A tryptophan on one of the target's helices lay at the heart of the site, ringed by binder side chains. The target was an RNA polymerase sigma factor 70 region 4 type 2 domain-containing protein from Streptomyces, possibly a single domain of it, and the binder was a 126-residue nanobody.

Target sequence: MKRTRHGSELAAEPEPGLPARFRLEYCAFRQLHHETYTDYALIRTGNWVRAVHCVEDVFEQLCDTWQSVLQGAPAAQAWEMLSERVRCHSGCSAGHAWPLHCLLEDRQADVVLLRRRLRLSVDETAALMGVPDYTVRSLLRSADRALRALPSCVAPLFTDALFTHDAPGAHGAGTAHWPR

Starting nanobody: EVQLLESGGGLVQPGGSLRLSCAASGFTISDSHLSWVRQAPGKGPEWVSGIKSRIGLIYYADSVQGRFTISRDNSKNTLYLQMNSLRAEDTAVYYCARENPENATRAIDLDSLESRGQGTLVTVSS

A model of the two together, with the target as the first chain:
Amino acid sequence: MKRTRHGSELAAEPEPGLPARFRLEYCAFRQLHHETYTDYALIRTGNWVRAVHCVEDVFEQLCDTWQSVLQGAPAAQAWEMLSERVRCHSGCSAGHAWPLHCLLEDRQADVVLLRRRLRLSVDETAALMGVPDYTVRSLLRSADRALRALPSCVAPLFTDALFTHDAPGAHGAGTAHWPR
Amino acid sequence: EVQLLESGGGLVQPGGSLRLSCAASGFTISDSHLSWVRQAPGKGPEWVSGIKSRIGLIYYADSVQGRFTISRDNSKNTLYLQMNSLRAEDTAVYYCARENPENATRAIDLDSLESRGQGTLVTVSS
């Protein structure tokens, strides 16, 4: 990848020597997934700087290996890279982390986050994770069962995390546009 | 025309509090990703706090977690930053910014934030 000559850290760009079709496919893939990867990483890490670093690291690695990635399953490979990097930047300390990844298997927690917190459709979730729609539905069922099996004392931890968090109270309770 | 106007900065003693306001016009804050960014003298910009209104996500930098609170009033189209337990290290010019989702980068570049205000200075000094 090449950085701009202004010294600013910018989004990773393909090497100029790559065939034009590979550059276009990489750029299209980035444009399709970058925002949702960032939203996921932000929820998982709770920190803007860490989230951006995780996502940019993924796209730098994808750019470096793009021809090889295209021969396989790009979405699935990218999702695995993102999951690993986010895991390294996420903690399970009480009150400070997205709790579902501490309570459930990673893929179960992922589909709950994507479907319920980010409101993606089954199709969108499947495309993002690089898995079939059937897999997403199966993971949601298993996640629901696992959540119901948790002790009742932990239910408040993930109930609050699943619903939109909004801090409008600084100006007035009952602002119509805030969820809660 | 999109405009953001920060206010509420000033001089405050360590341990004190300030509330910053960011009045927005030309767009609806309930549909936007809004953030507070600060730049201390001689340092690069630092993301302080943000709100992604569409998904109701609020986030804070580690350095301000527990002390600062971001909020908004959709009826006044205004974003707020309540800053408590202020420290000398919080001295900076604070900017309110509207962020394009595709501009998520590793480094904050104030010139690339096409919709930001002029800034309001916060000085924490005894």

Every structure and binding outcome here was predicted by computer, and none was measured. Residues are numbered sequentially along each chain, without an antibody scheme.

At the start, that tryptophan, target Trp48, touched binder His33, Trp47, Tyr59, Glu99 and Ala104. The binder's CDR2 loop lay across target Asp39, Leu42 and Ile43, while CDR3 reached an acidic stretch of helix. Each mutant was built on the best design so far, called the incumbent, and compared with it.

## Mutant 1: position 106

With arginine 106 to tyrosine in place, the binder was predicted to underperform the incumbent. Arg106, in CDR3, had rested against target His53 and Glu56 and formed salt bridges with Asp57 and Glu60. The mutant could not be placed reliably. Losing a positive charge beside that acidic stretch was a plausible cause.

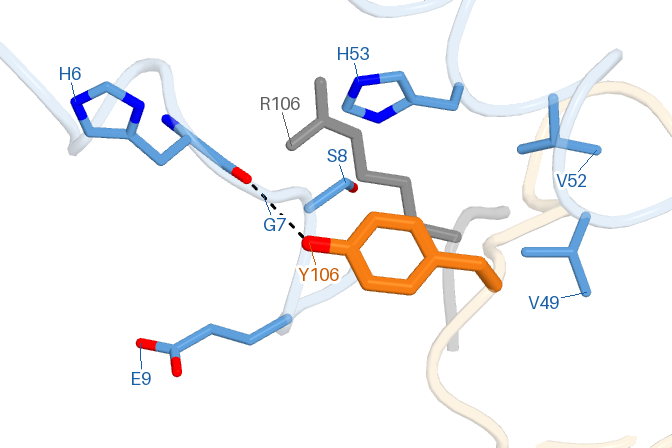
Arginine 106 to tyrosine, with the old side chain gray, the new one orange and target residues, including Val49, Val52 and His53, blue. Throughout, dashed lines are the polar contacts of just the one model drawn; the text counts only contacts that most of the models share.

## Mutant 2: position 59

Introduced into the binder, tyrosine 59 to aspartate gave a severely compromised predicted affinity. The CDR2 ring had lain against target Leu42 and Trp48, and no dependable pose emerged without it. A short carboxylate would probably cover little of this hydrophobic patch and be costly to strip of water.

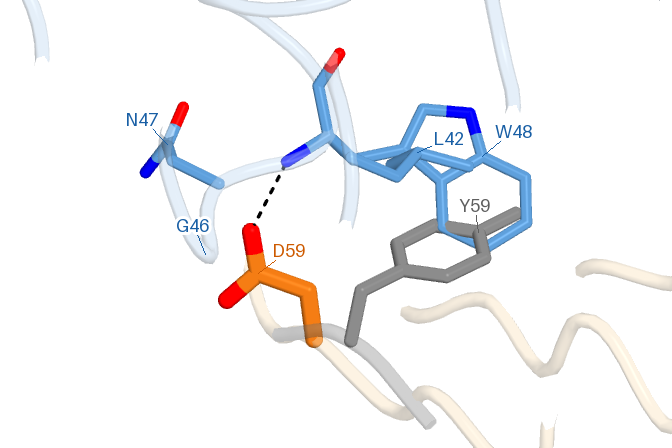
Tyrosine 59 to aspartate, beside target Leu42, Asn47 and Trp48.

## Mutant 3: position 105

Following the substitution of threonine 105 to leucine, the target was expected to be bound far worse than by the incumbent. Thr105, in CDR3, had only grazed target Ala11 and Val52, and the mutant's placement was uncertain. Such faint contacts did not explain so large a drop.

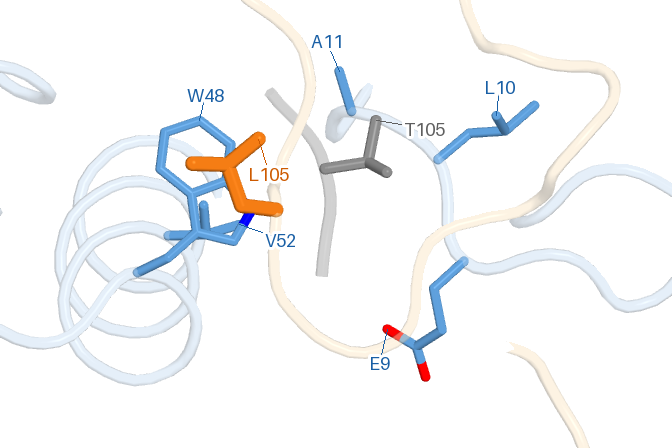
Threonine 105 to leucine, laid onto the incumbent's pose near target Leu10, Ala11 and Val52.

## Mutant 4: positions 59 and 99

Swapping tyrosine 59 to phenylalanine and glutamate 99 to isoleucine left predicted binding much like the incumbent's, and neither was kept. Binder Phe59 still met target Leu42 and Trp48, suggesting that the ring mattered more than its hydroxyl. In CDR3, Ile99 lost the glutamate's contact with target Trp48. The pose shifted, and binder Lys52 gained a salt bridge to target Glu35 while binder Arg54 lost one to target Asp39.

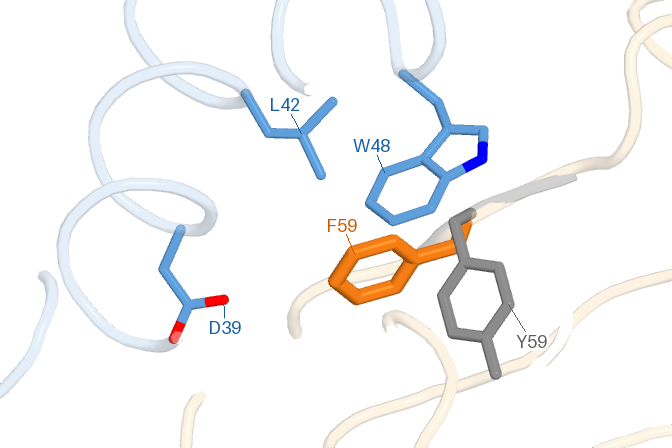
Tyrosine 59 to phenylalanine, with the old binder laid onto the new pose near target Asp39, Leu42 and Trp48.

## Mutant 5: position 57

In the prediction, the leucine 57 to glutamate mutant seemed to bind far less strongly than the incumbent. Leu57, in CDR2, had nestled against target Leu42 and Ile43. No trustworthy pose was found for the mutant, but a charge facing these two aliphatic side chains was a likely liability.

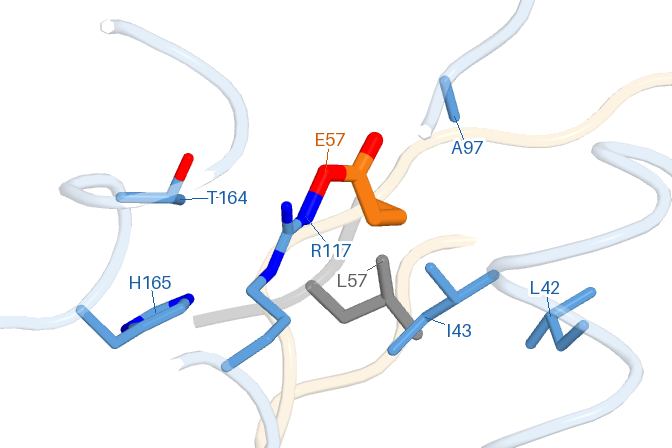
Leucine 57 to glutamate, beside target Leu42, Ile43 and Ala97.

## Mutant 6: position 52

With lysine 52 to arginine in place, the binder roughly matched the incumbent in modelled binding. Lys52, in CDR2, had paired with target Asp39 and touched Leu42, and arginine preserved the salt bridge. In a shifted pose, binder His33 gained a hydrogen bond to target Glu35, while the losses included binder Asp62's bridge to target Arg50. Either cation appeared to serve, and lysine stayed.

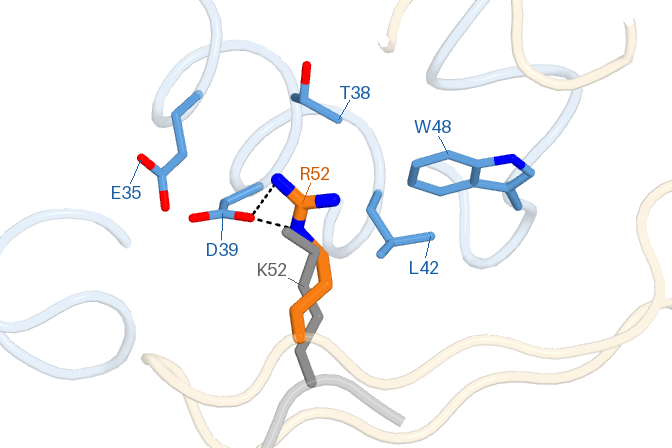
Lysine 52 to arginine, beside target Glu35, Asp39 and Leu42.

## Mutant 7: positions 56 and 104

Introduced together, glycine 56 to aspartate and alanine 104 to isoleucine gave a computed affinity that was essentially conserved. Binder Asp56 retained the backbone hydrogen bond to target Arg117, and binder Ile104 leaned on target Trp48 as alanine had. Neither larger side chain found a new partner. The binder shifted, bringing its Glu102 against target Gln31 but breaking its Arg54 bridge to target Asp39. The pair was not carried forward.

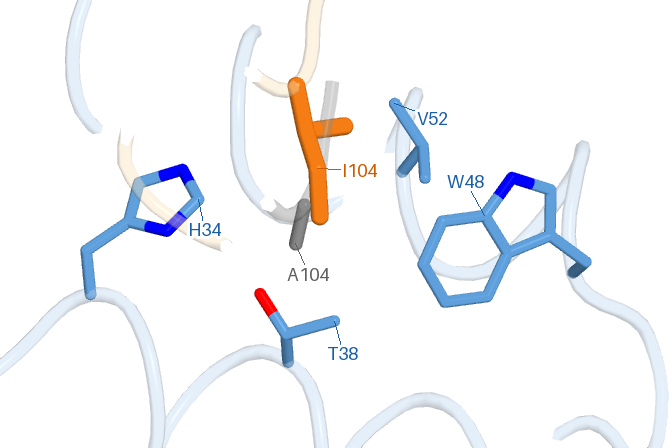
Alanine 104 to isoleucine, beside target His34, Trp48 and Val52.

## Mutant 8: position 105

After threonine 105 was changed to tryptophan, the target was predicted to be bound worse than by the incumbent. Threonine's light touch on target Ala11 and Val52 gave way to an unresolved pose. Taken with leucine, this hinted that large hydrophobic groups suited the position poorly. Size alone was no explanation, since the smaller leucine had fared worse.

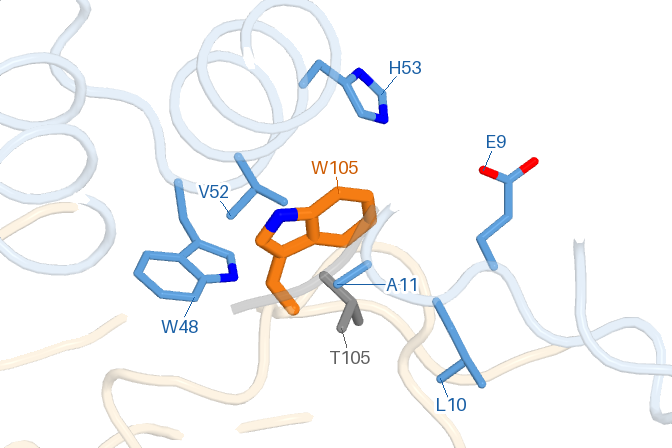
Threonine 105 to tryptophan, laid onto the incumbent's pose near target Leu10, Ala11, Trp48 and Val52.

## Mutant 9: position 56

Swapping glycine 56 to asparagine produced a stronger predicted binder, which became the incumbent. This CDR2 residue kept its backbone hydrogen bond to target Arg117, added a hydrogen bond to the backbone of target Thr164 and settled against His165. These gains apparently outweighed lost packing between binder Lys52 and target Leu42, and between binder Ile58 and target Asp166. An amide can donate a hydrogen bond where a carboxylate cannot, which may have set it apart from aspartate, although aspartate was never tried alone.

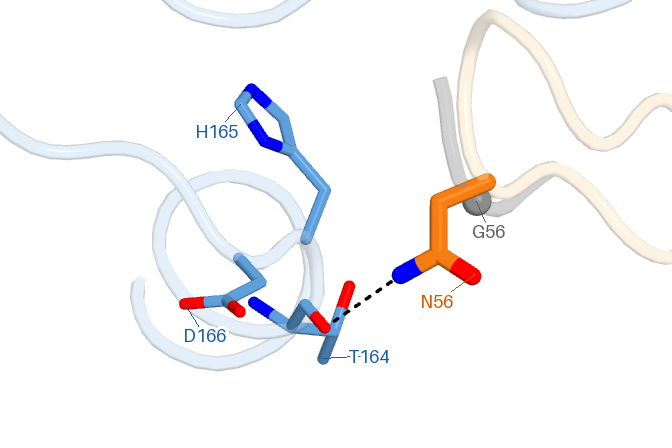
Glycine 56 to asparagine, beside target Thr164, His165 and Asp166.

## Mutant 10: position 105

The threonine 105 to serine mutant seemed, as modelled, to bind about as strongly as the incumbent. In that design Thr105 rested on target Leu10, whereas serine merely brushed target Val52, and binder Glu99 gained packing against target Trp48. A small polar residue was evidently tolerated, but threonine remained.

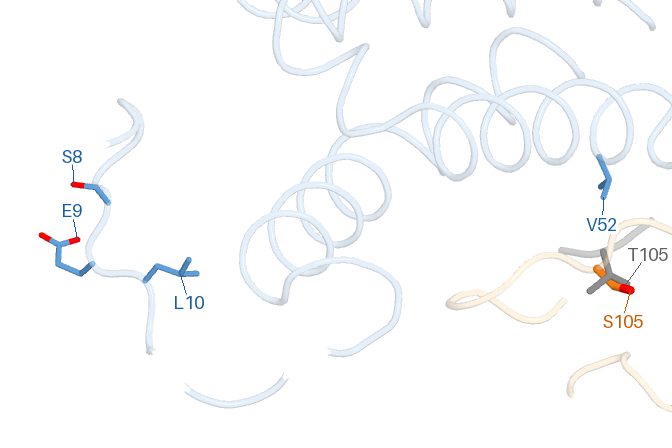
Threonine 105 to serine, beside target Glu9, Leu10 and Val52.

## Mutant 11: position 33

With histidine 33 to leucine in place, the binder fell far short of the incumbent in predicted binding. His33, in CDR1, had sat against target Trp48, and the mutant yielded no reliable pose. The flat imidazole may have fitted the indole in a way that branched leucine could not, despite its greater hydrophobicity.

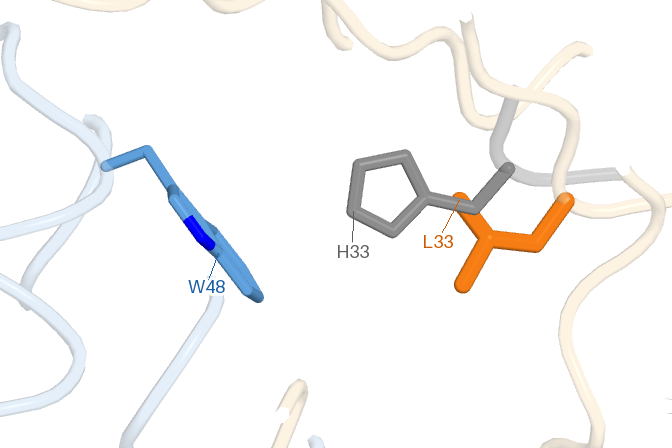
Histidine 33 to leucine, beside target Trp48.

## Mutant 12: positions 104 and 109

Introduced into CDR3, alanine 104 to valine and aspartate 109 to serine left the predicted affinity about unchanged. Valine touched target His34 and Val52 as well as Trp48. Serine removed a negative charge near target Glu9 but made no lasting contact. Both looked helpful, yet the pose moved and binder Leu57 came off target Ile43, perhaps cancelling any benefit. Neither was retained.

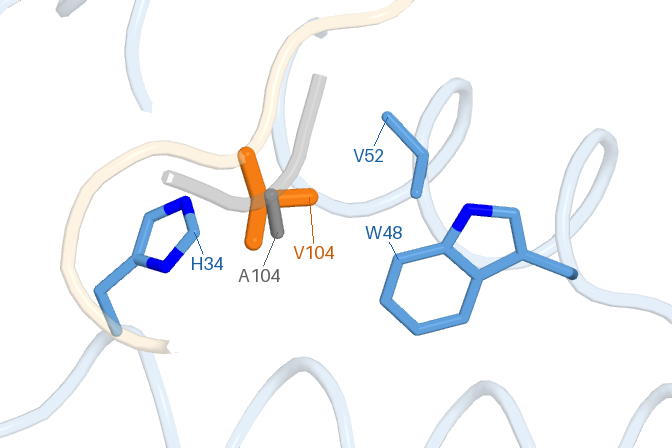
Alanine 104 to valine, beside target His34, Trp48 and Val52.

## Mutant 13: positions 55 and 104

Following isoleucine 55 to tryptophan and alanine 104 to histidine, the target was expected to be bound far worse than by the incumbent. In a shifted pose, Trp55 in CDR2 kept the contacts with target Asp39, Arg117 and Leu118 and added a hydrogen bond to the Leu118 backbone, but lost Ile43. Binder His104 left target Trp48 and only skimmed Val52 and Glu56. Lost hydrophobic packing could have been responsible, though the effects of the two substitutions could not be separated.

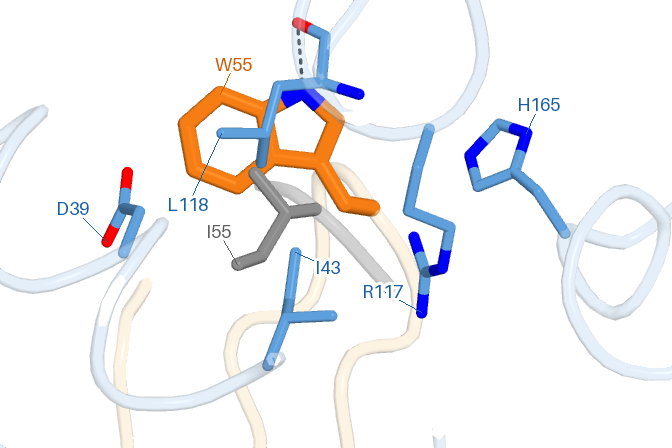
Isoleucine 55 to tryptophan, beside target Asp39, Ile43, Arg117 and Leu118.

## Mutant 14: position 107

Swapping alanine 107 to lysine gave a design computed to bind much like the incumbent, so alanine stayed. The pose shifted, but neither residue held a steady contact with the target from this CDR3 position. The added charge presumably had no partner to engage.

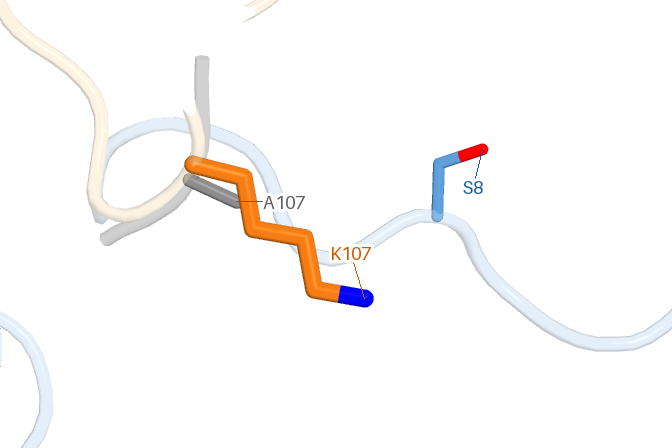
Alanine 107 to lysine, near target Ser8.

## Mutant 15: positions 106 and 107

The mutant with arginine 106 to leucine and alanine 107 to threonine appeared in the prediction to bind less strongly than the incumbent. Binder Leu106 lay against target Val49, Val52 and His53 but gave up the salt bridges to Asp57 and Glu60. Binder Thr107, like alanine, found no steady partner. The earlier tyrosine result made loss of the arginine the likelier cause, although threonine was not tested separately.

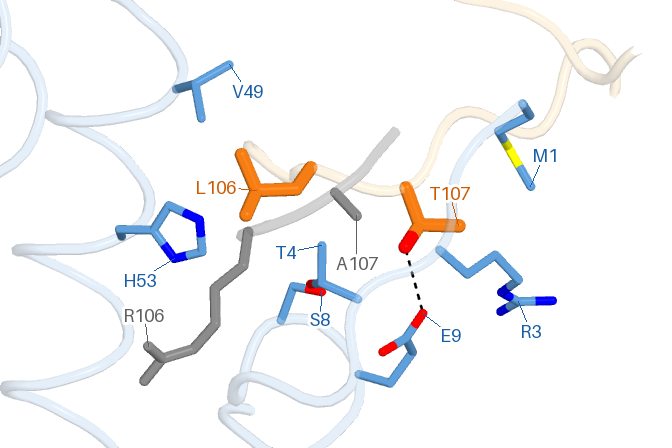
Arginine 106 to leucine and alanine 107 to threonine, near target Ser8, Glu9, Val49 and His53.

## Mutant 16: position 99

With glutamate 99 to methionine in place, the binder was predicted to outperform the incumbent and replaced it, carrying Asn56 along. Glu99 had made only glancing contact with target Trp48, whereas methionine packed against the ring in an adjusted pose. Its flexible, uncharged chain probably suited the indole better. Isoleucine, tried alongside binder Phe59, had made no such contact, so reach and shape may have counted as well as hydrophobicity.

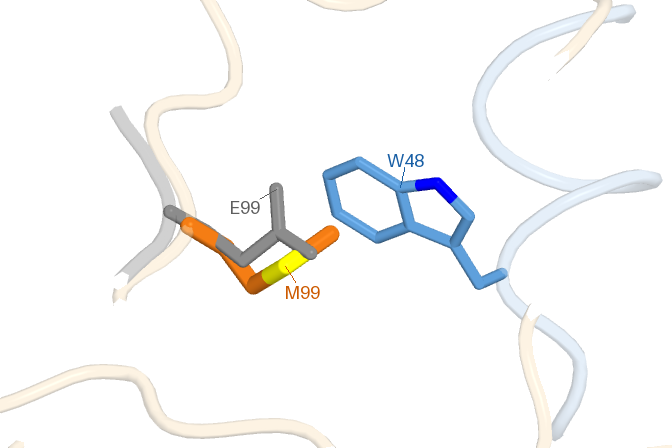
Glutamate 99 to methionine, beside target Trp48.

## Mutant 17: positions 57 and 105

Introduced together, leucine 57 to phenylalanine and threonine 105 to glutamate gave an improved predicted affinity, and both were kept. Binder Phe57 still covered target Leu42 and Ile43 and extended to Gly46 and Ala97. Where threonine had scarcely reached target Val52, binder Glu105 formed a salt bridge with target Arg30 and lay against His34. The pose shifted, costing binder Ala104 its contact with target Val52 and binder Arg106 its bridges to target Asp57 and Glu60. The new contacts seemed to more than compensate, but neither substitution could be credited alone.

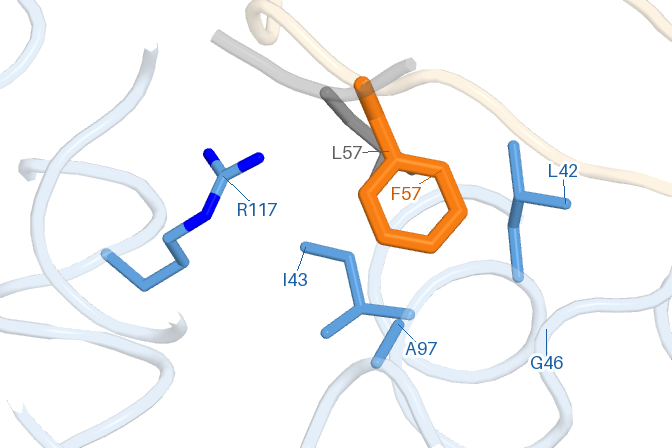
Leucine 57 to phenylalanine, beside target Leu42, Ile43, Gly46 and Ala97.

## What the predictions favored

The best design combined Asn56, Phe57, Met99 and Glu105. It ranked far above the start in predicted binding, and its interface was modelled with confidence.

Final nanobody: EVQLLESGGGLVQPGGSLRLSCAASGFTISDSHLSWVRQAPGKGPEWVSGIKSRINFIYYADSVQGRFTISRDNSKNTLYLQMNSLRAEDTAVYYCARMNPENAERAIDLDSLESRGQGTLVTVSS

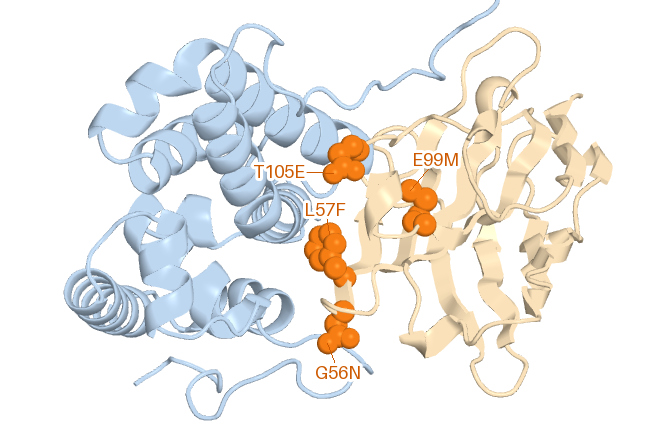
The whole final complex, with the target pale blue, the binder pale orange and side chains that differ from the start as orange spheres.

The predictions favored rings and flexible nonpolar packing around target Trp48: histidine at binder position 33, an aromatic at 59 and methionine at 99, alongside the untested framework Trp47. Over target Leu42 and Ile43 they favored a hydrophobic residue at binder position 57, flanked by Ile55 and a hydrogen-bonding Asn56.

Complementary charges surrounded this core. Binder Lys52 and Arg54 faced target Asp39, binder Asp62 met target Arg50, and binder Glu105 met target Arg30. Arginine was preferred at binder position 106 wherever it was tested, although in the final pose it rested on target Leu10 without its earlier salt bridges.

On the binder, the predictions argued against acidic residues at 57 or 59, leucine at 33, large hydrophobic residues at 105, and Trp55 combined with His104. Mutants with aliphatic residues at 104 or lysine at 107 were tolerated but brought no predicted gain.